# Reading an antibody interface on a MerR-type protein, one mutation at a time

The target is an HTH merR-type domain-containing protein from Bacillales: MESKVMSIGVVCELTGLTERQIRYYEERKLIFPERTKGGNRRYSFEDVKIIQEIHQKMQEGFNTFELKELNKTKKQRCTPIFR

The starting binder is an antibody Fv: VH: QVQLVQSGAEVKKPGASVKVSCKASGYTFDDSFIHWVRQAPGQGLEWMGRINPLFNIIKYAPRLQDRVTMTRDTSTSTVYMELSSLRSEDTAVYYCARSGDEDNVYWGQGTTVTVSS VL: DVVMTQSPLSLPVTLGQPASISCKSSQSLSHSDGISRLNWFQQRPGQSPRRLIYWTSNRVSGVPDRFSGSGSGTDFTLKISRVEAEDVGVYYCMQSGPDSDTFGQGTRLEIK

This is the structural model for those sequences.
Amino acid sequence: MESKVMSIGVVCELTGLTERQIRYYEERKLIFPERTKGGNRRYSFEDVKIIQEIHQKMQEGFNTFELKELNKTKKQRCTPIFR
Amino acid sequence: QVQLVQSGAEVKKPGASVKVSCKASGYTFDDSFIHWVRQAPGQGLEWMGRINPLFNIIKYAPRLQDRVTMTRDTSTSTVYMELSSLRSEDTAVYYCARSGDEDNVYWGQGTTVTVSS
Amino acid sequence: DVVMTQSPLSLPVTLGQPASISCKSSQSLSHSDGISRLNWFQQRPGQSPRRLIYWTSNRVSGVPDRFSGSGSGTDFTLKISRVEAEDVGVYYCMQSGPDSDTFGQGTRLEIK
Repeated sequence: MESKVMSIGVVCELTGLTERQIRYYEERKLIFPERTKGGNRRYSFEDVKIIQEIHQKMQEGFNTFELKELNKTKKQRCTPIFR
Repeated sequence: QVQLVQSGAEVKKPGASVKVSCKASGYTFDDSFIHWVRQAPGQGLEWMGRINPLFNIIKYAPRLQDRVTMTRDTSTSTVYMELSSLRSEDTAVYYCARSGDEDNVYWGQGTTVTVSS
Repeated sequence: DVVMTQSPLSLPVTLGQPASISCKSSQSLSHSDGISRLNWFQQRPGQSPRRLIYWTSNRVSGVPDRFSGSGSGTDFTLKISRVEAEDVGVYYCMQSGPDSDTFGQGTRLEIK
């Protein structure tokens, strides 16, 4: 299990997304960053891969409801795409 | 509670442009895709394009891509569809539609655009 | 561009009898995820359309269970097990693709 050490700023650089877009994915319960004692979000490399997959599906026209449904389908196959 | 309210009916001459607005209320505007769909009198539905306002992801129907432009104003929760170089076959009711947090699709009331000489 | 073809275009049905509408696509709708994003819409006279089915077979909340969808690849079907008077209208299939969406031409269901 990878440690959640990356700041949201590093994640933005790695994914090409804005902070607002990354926080939206958390708001929609598609990703689950950890919080520091100061309340700052922390992400792992696994989280970055999940964010990139979500972004690709959004480019393909999936909405957040469909993204959650994809996760349910993949859970039934024991290999979820996102958390 | 979710409502999509469209701008009023328009009458245009061939060669002109029309810009239809779609204002969302009852939810956070940045949630999902807004689609534009038109229906000519007595005809079926034709998909024109979609926009995700938060991510500014836009796709147009290939037959319309040279004439259609979709934009958004997040401060007013409004999306716009502009169709240029109007022809008589563009006479239709124009709908915006939103697919959201659930399986439901919400439709605007429709905007009649009439193109006649 | 994906072309969606419905049959029949006109479907007169006796009350209480089953109805079946076919929708065929010009190319496979199966994504790499094994999902076919095929929707069914109903448009009652003088009303905006409403979605009945998404992802081929998933019934939208509030849609009666007499409506069911099935299919895969290029061949899809909407079934109404027992037609009621309120089912009068035009039914459209629609595919949702990565670059565009496409409606079928519609099937008018009428009570005979």

The site is mostly helical. In the starting design, the heavy chain covers target Gln21, Tyr24, Tyr25 and Met58, while the light chain meets target Lys57, Glu66, Glu69 and Leu70. Both reach the target loop running from Gly61 to Asn63. Residues are numbered sequentially along each chain, not by an antibody scheme.

Every structure and binding outcome here is computed rather than measured. Each variant adds one mutation to the working design, meaning the best so far.

## 1. Heavy-chain Lys59 to Tyr

Predicted binding after Lys59 to Tyr is far weaker. The lysine only grazes target Gln59, whereas the tyrosine hydrogen-bonds to that residue's backbone. This apparent gain leaves the large loss unexplained.

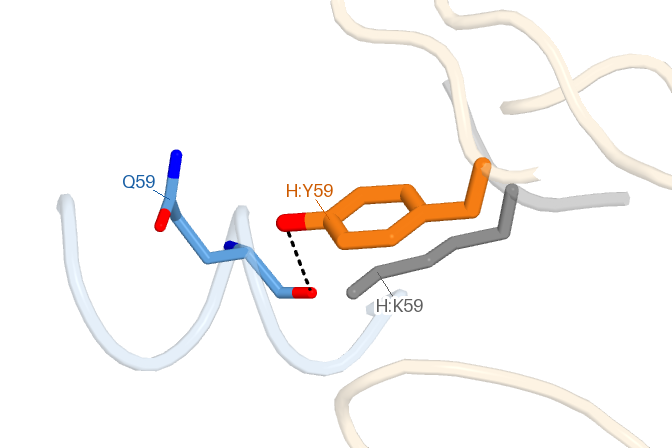
Heavy-chain Lys59 to Tyr beside target Gln59, with the old side chain gray, the new one orange and the target blue. Dashes in these pictures mark polar contacts in a single prediction; some don't hold up in repeat predictions, and the text doesn't count them.

## 2. Heavy-chain Ile57 to His

After Ile57 to His, the binder is expected to hold the target about as tightly as the working design does. Isoleucine rests against target Met58 and Gln59, while histidine just brushes target His55 and Gln59. New light-chain contacts with target Phe62 and Glu69 may compensate. Isoleucine stays.

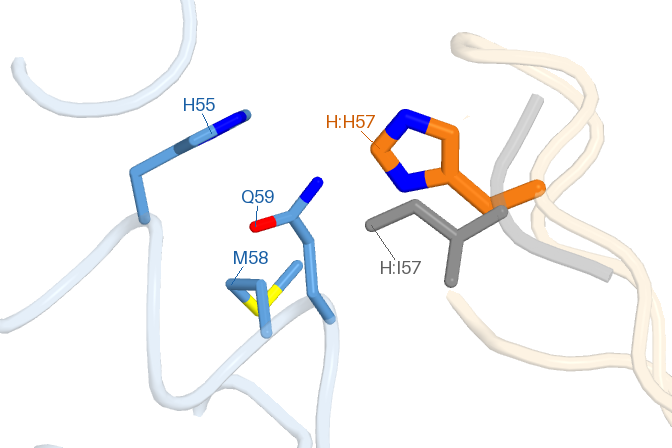
Heavy-chain Ile57 to His, with target His55, Met58 and Gln59.

## 3. Light-chain Trp55 to Gly

Bearing Trp55 to Gly, the binder is predicted to bind less strongly. Tryptophan lies across target Glu66, Glu69 and Leu70 and hydrogen-bonds to Glu66. Glycine has no side chain to cover this helical surface, which probably accounts for the loss. Heavy-chain Asp103 also loses touch with target Phe65.

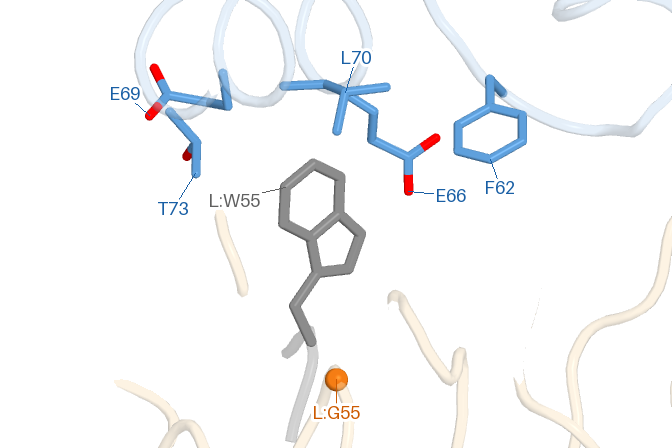
Light-chain Trp55 to Gly, with target Glu66, Glu69 and Leu70.

## 4. Light-chain Tyr54 to Val

Modelled binding with Tyr54 to Val holds about level. This framework tyrosine leans on target Phe65, and valine makes no lasting contact. Heavy-chain Asp103 also leaves Phe65, and hydrogen bonds to target Tyr24 and Glu66 disappear. The contacts do not explain why this costs so little. Tyrosine is retained.

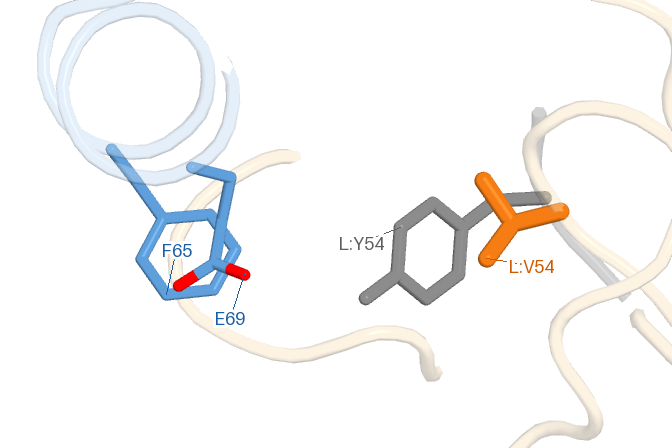
Light-chain Tyr54 to Val, with target Phe65 and Glu69.

## 5. Light-chain Arg37 to Met

With Arg37 changed to Met, binding drops in the model. Arginine forms a salt bridge with target Glu66, sits against Phe62 and hydrogen-bonds to the backbone of Glu60 and Gly61. Methionine keeps only the Phe62 contact, and light-chain Trp55 loses its hydrogen bond to target Glu66. A long but uncharged side chain seems insufficient here.

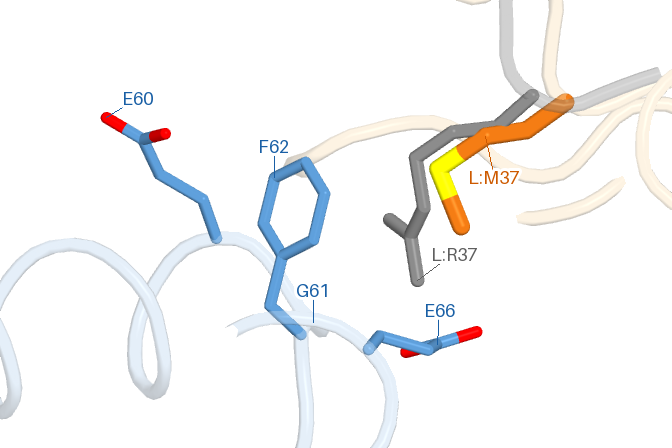
Light-chain Arg37 to Met, with target Glu60, Gly61, Phe62 and Glu66.

## 6. Heavy-chain Leu54 to Val

Computed binding after Leu54 to Val is about the same. Leucine touches target Tyr24, while the shorter valine has no stable partner. Light-chain His31 and Ile35 both settle against target Phe62, perhaps offsetting the loss. The working design keeps leucine.

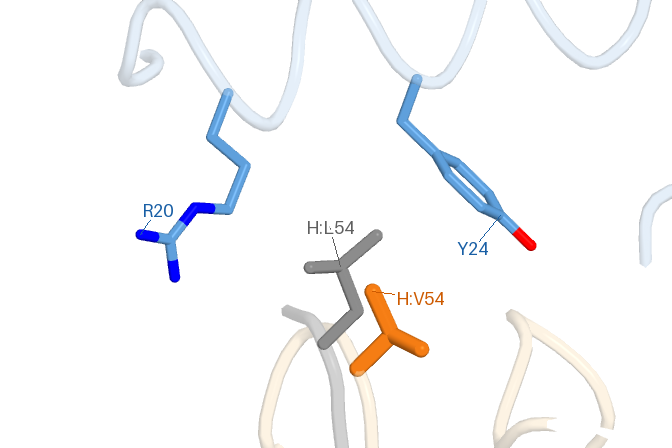
Heavy-chain Leu54 to Val, with target Arg20 and Tyr24.

## 7. Light-chain Pro98 to Leu

After Pro98 to Leu, the predicted grip is far looser than the working design's. Proline, in CDR-L3, fits against target Glu60, but leucine hardly reaches it, and the binder shifts position. Despite new contacts with target Lys57, Gln59 and Gly61, the heavy chain loses a hydrogen bond to target Tyr24 and packing against Tyr25 and Phe65. Proline's rigid ring may hold a loop shape that the wider interface depends on.

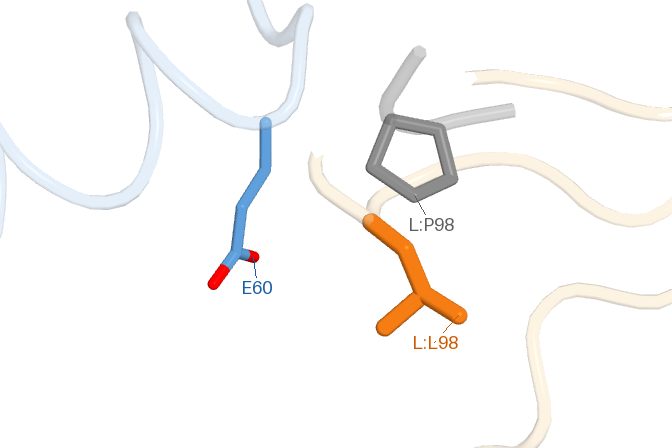
Light-chain Pro98 to Leu, with target Glu60.

## 8. Light-chain His31 to Thr

Carrying His31 to Thr, the binder is predicted to bind more strongly. Neither residue makes a lasting target contact, so the effect is probably indirect. On the heavy chain, Phe33 gains contact with target Met58 and Asn63, and Phe55 with target His55. Light-chain Thr31 joins the working design.

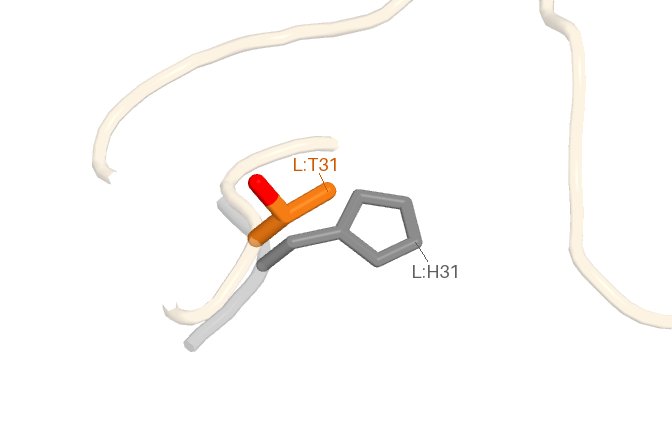
Light-chain His31 to Thr, with no target residue close enough to draw.

## 9. Heavy-chain Phe33 to Trp

Predicted binding with Phe33 to Trp improves. Both rings nestle against target Met58, Gly61 and Asn63, but tryptophan also hydrogen-bonds to the backbone of target Phe62. Its ring NH, which phenylalanine lacks, plausibly suits this loop. Nearby, heavy-chain Asp101 replaces heavy-chain Gly100 in bonding to the backbone of target Phe65. Trp33 is carried forward.

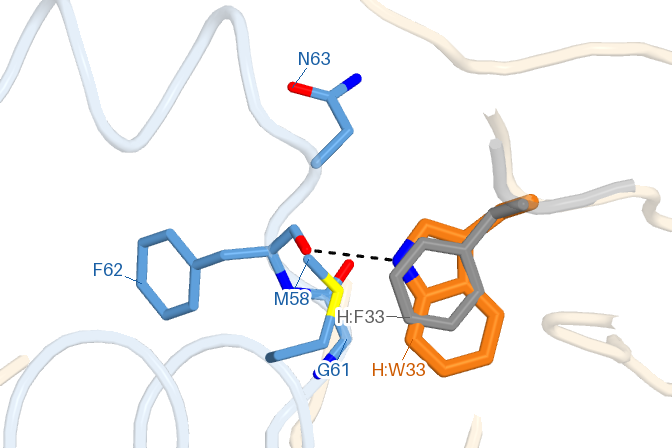
Heavy-chain Phe33 to Trp, with target Met58, Gly61, Phe62 and Asn63.

## 10. Light-chain Arg37 to Pro

With Arg37 swapped for Pro, modelled binding drops. Proline keeps none of arginine's contacts with target Gly61, Phe62 and Glu66. Hydrogen bonds from heavy-chain Asp101 to target Phe65 and from light-chain Trp55 to target Glu66 also go. As with methionine, the missing positive charge is a likely cause.

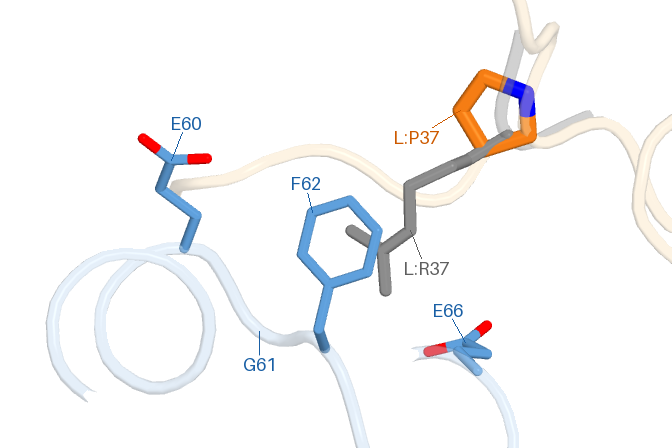
Light-chain Arg37 to Pro, with target Glu60, Gly61, Phe62 and Glu66.

## 11. Heavy-chain Trp33 to Arg

Binding after Trp33 to Arg is predicted to be far weaker. Arginine finds a salt bridge with target Glu66 and a hydrogen bond to the Gly61 backbone. It gives up tryptophan's packing against target Met58, Gly61 and Asn63 and the bond to Phe62, while neighbouring contacts rearrange. The new polar links apparently cannot replace a broad aromatic face.

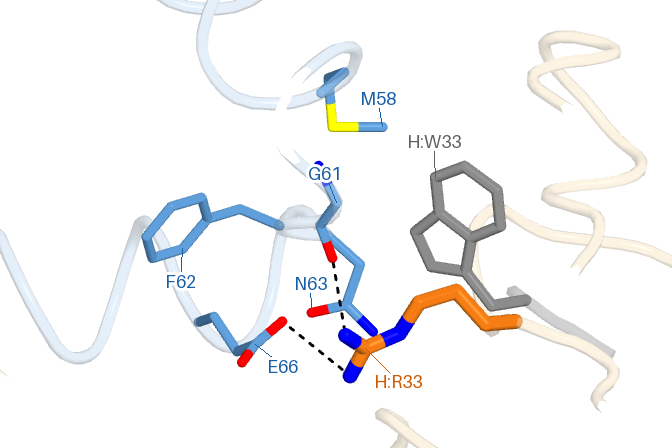
Heavy-chain Trp33 to Arg, with target Met58, Gly61, Phe62, Asn63 and Glu66.

## 12. Heavy-chain Ser32 to Gly

After Ser32 to Gly, the binder is expected to hold on more tightly than the working design does. Both residues merely skim target Tyr24, and heavy-chain Asp31 loses its backbone hydrogen bond to that tyrosine. The contacts do not explain the gain, though glycine may let CDR-H1 adopt a less strained shape. Gly32 enters the working design.

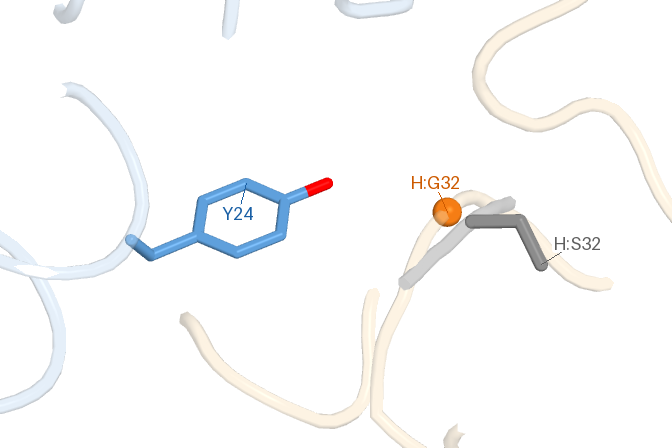
Heavy-chain Ser32 to Gly, with target Tyr24.

## 13. Light-chain Arg37 to Lys

Bearing Arg37 to Lys, the binder has roughly unchanged predicted affinity. Lysine drops the hydrogen bond to the target Gly61 backbone but preserves the Phe62 contact and the Glu66 salt bridge. Set beside methionine and proline, it suggests that charge is what matters most here. Arginine stays.

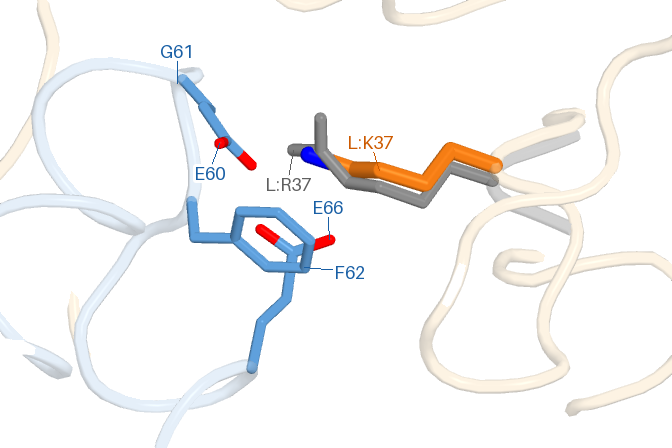
Light-chain Arg37 to Lys, with target Glu60, Gly61, Phe62 and Glu66.

## 14. Heavy-chain Ser99 to Gln

Computed binding with Ser99 to Gln holds roughly steady. Serine, in CDR-H3, hydrogen-bonds to target Asn63, while glutamine makes only glancing contact with target Asn63 and Glu66. That bond seems dispensable, but with nothing gained, serine remains.

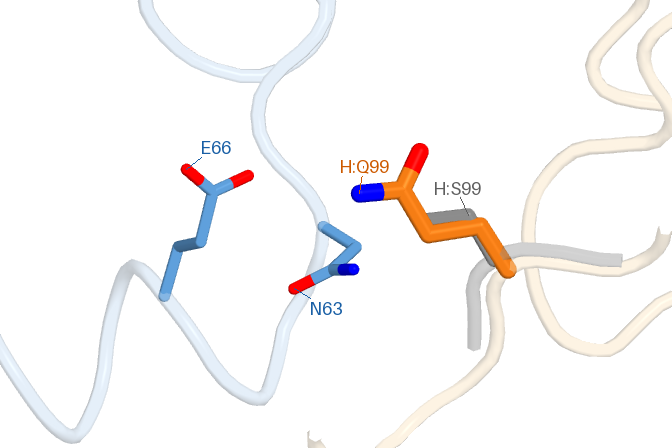
Heavy-chain Ser99 to Gln, with target Asn63 and Glu66.

## 15. Heavy-chain Asp103 to Trp

With Asp103 changed to Trp, binding falls in the model. Aspartate contacts target Phe65, and tryptophan extends this to Glu66 and Glu69. Elsewhere, heavy-chain Asp31 gains contacts but loses its salt bridge to target Arg28. Heavy-chain Asp30 loses its bridge to target Arg20, and heavy-chain Trp33 leaves target Met58. The extra bulk may buy local contact at the expense of CDR-H1.

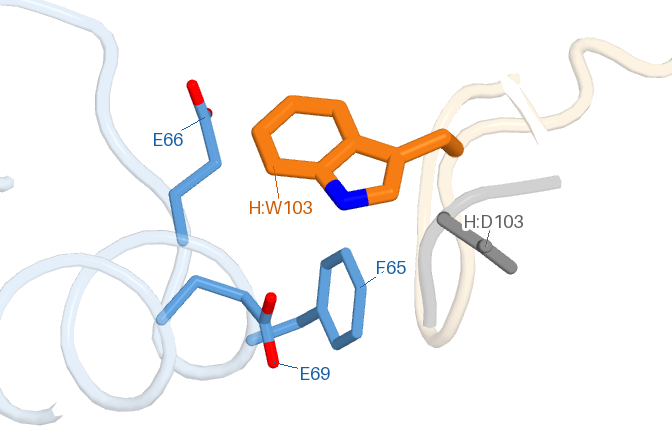
Heavy-chain Asp103 to Trp, with target Phe65, Glu66 and Glu69.

## 16. Heavy-chain Ile57 to Leu

Predicted binding after Ile57 to Leu is about the same. Both side chains lie against target Met58 and Gln59, consistent with their similar size and hydrophobic character. Isoleucine is kept.

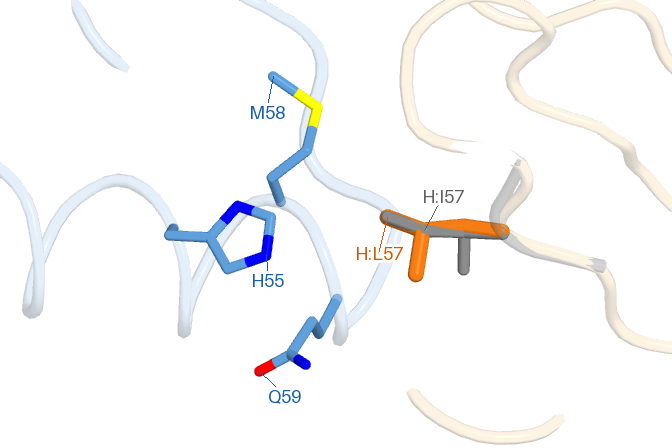
Heavy-chain Ile57 to Leu, with target His55, Met58 and Gln59.

## The resulting design

The best design combines light-chain His31 to Thr with heavy-chain Phe33 to Trp and Ser32 to Gly. It is predicted to bind far better than the start, and its interface is modelled with confidence.

Its sequence is: VH: QVQLVQSGAEVKKPGASVKVSCKASGYTFDDGWIHWVRQAPGQGLEWMGRINPLFNIIKYAPRLQDRVTMTRDTSTSTVYMELSSLRSEDTAVYYCARSGDEDNVYWGQGTTVTVSS VL: DVVMTQSPLSLPVTLGQPASISCKSSQSLSTSDGISRLNWFQQRPGQSPRRLIYWTSNRVSGVPDRFSGSGSGTDFTLKISRVEAEDVGVYYCMQSGPDSDTFGQGTRLEIK

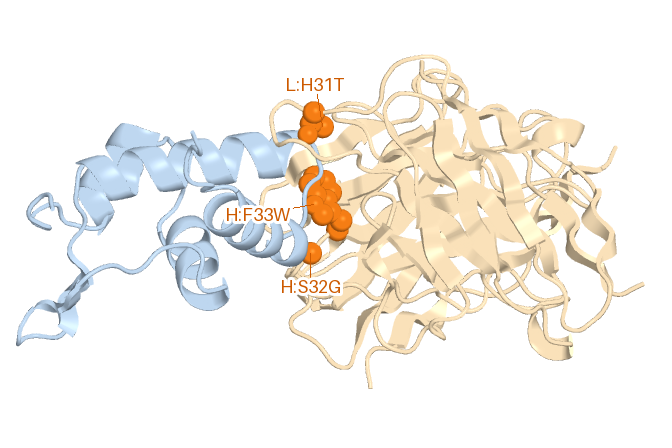
The whole final complex, with the target pale blue, the binder pale orange and the side chains that differ from the start as orange spheres.

## What this target wants from a binder

The predictions favor an aromatic residue at heavy-chain position 33 against the target's Gly61 to Asn63 loop, preferably tryptophan, which also bonds to the backbone. Around target Glu66, they favor a positive charge at light-chain position 37, either arginine or lysine, and the broad ring of light-chain Trp55. Light-chain Pro98 and Thr31 and heavy-chain Gly32 are preferred too, possibly for their effects on loop shape.

In the final model, heavy-chain Phe55 covers the patch around target Tyr24, and heavy-chain Asp30, Asp31 and Asp101 pair with basic target residues, though no variant tests these positions directly. Heavy-chain positions 54, 57 and 99 and light-chain position 54 tolerate the replacements tried.

The predictions argue against removing the charge at light-chain 37 or the ring at light-chain 55, and against leucine at light-chain 98. On the heavy chain, they disfavor arginine at 33, tyrosine at 59 and tryptophan at 103, each of which makes a new local contact yet lowers predicted binding.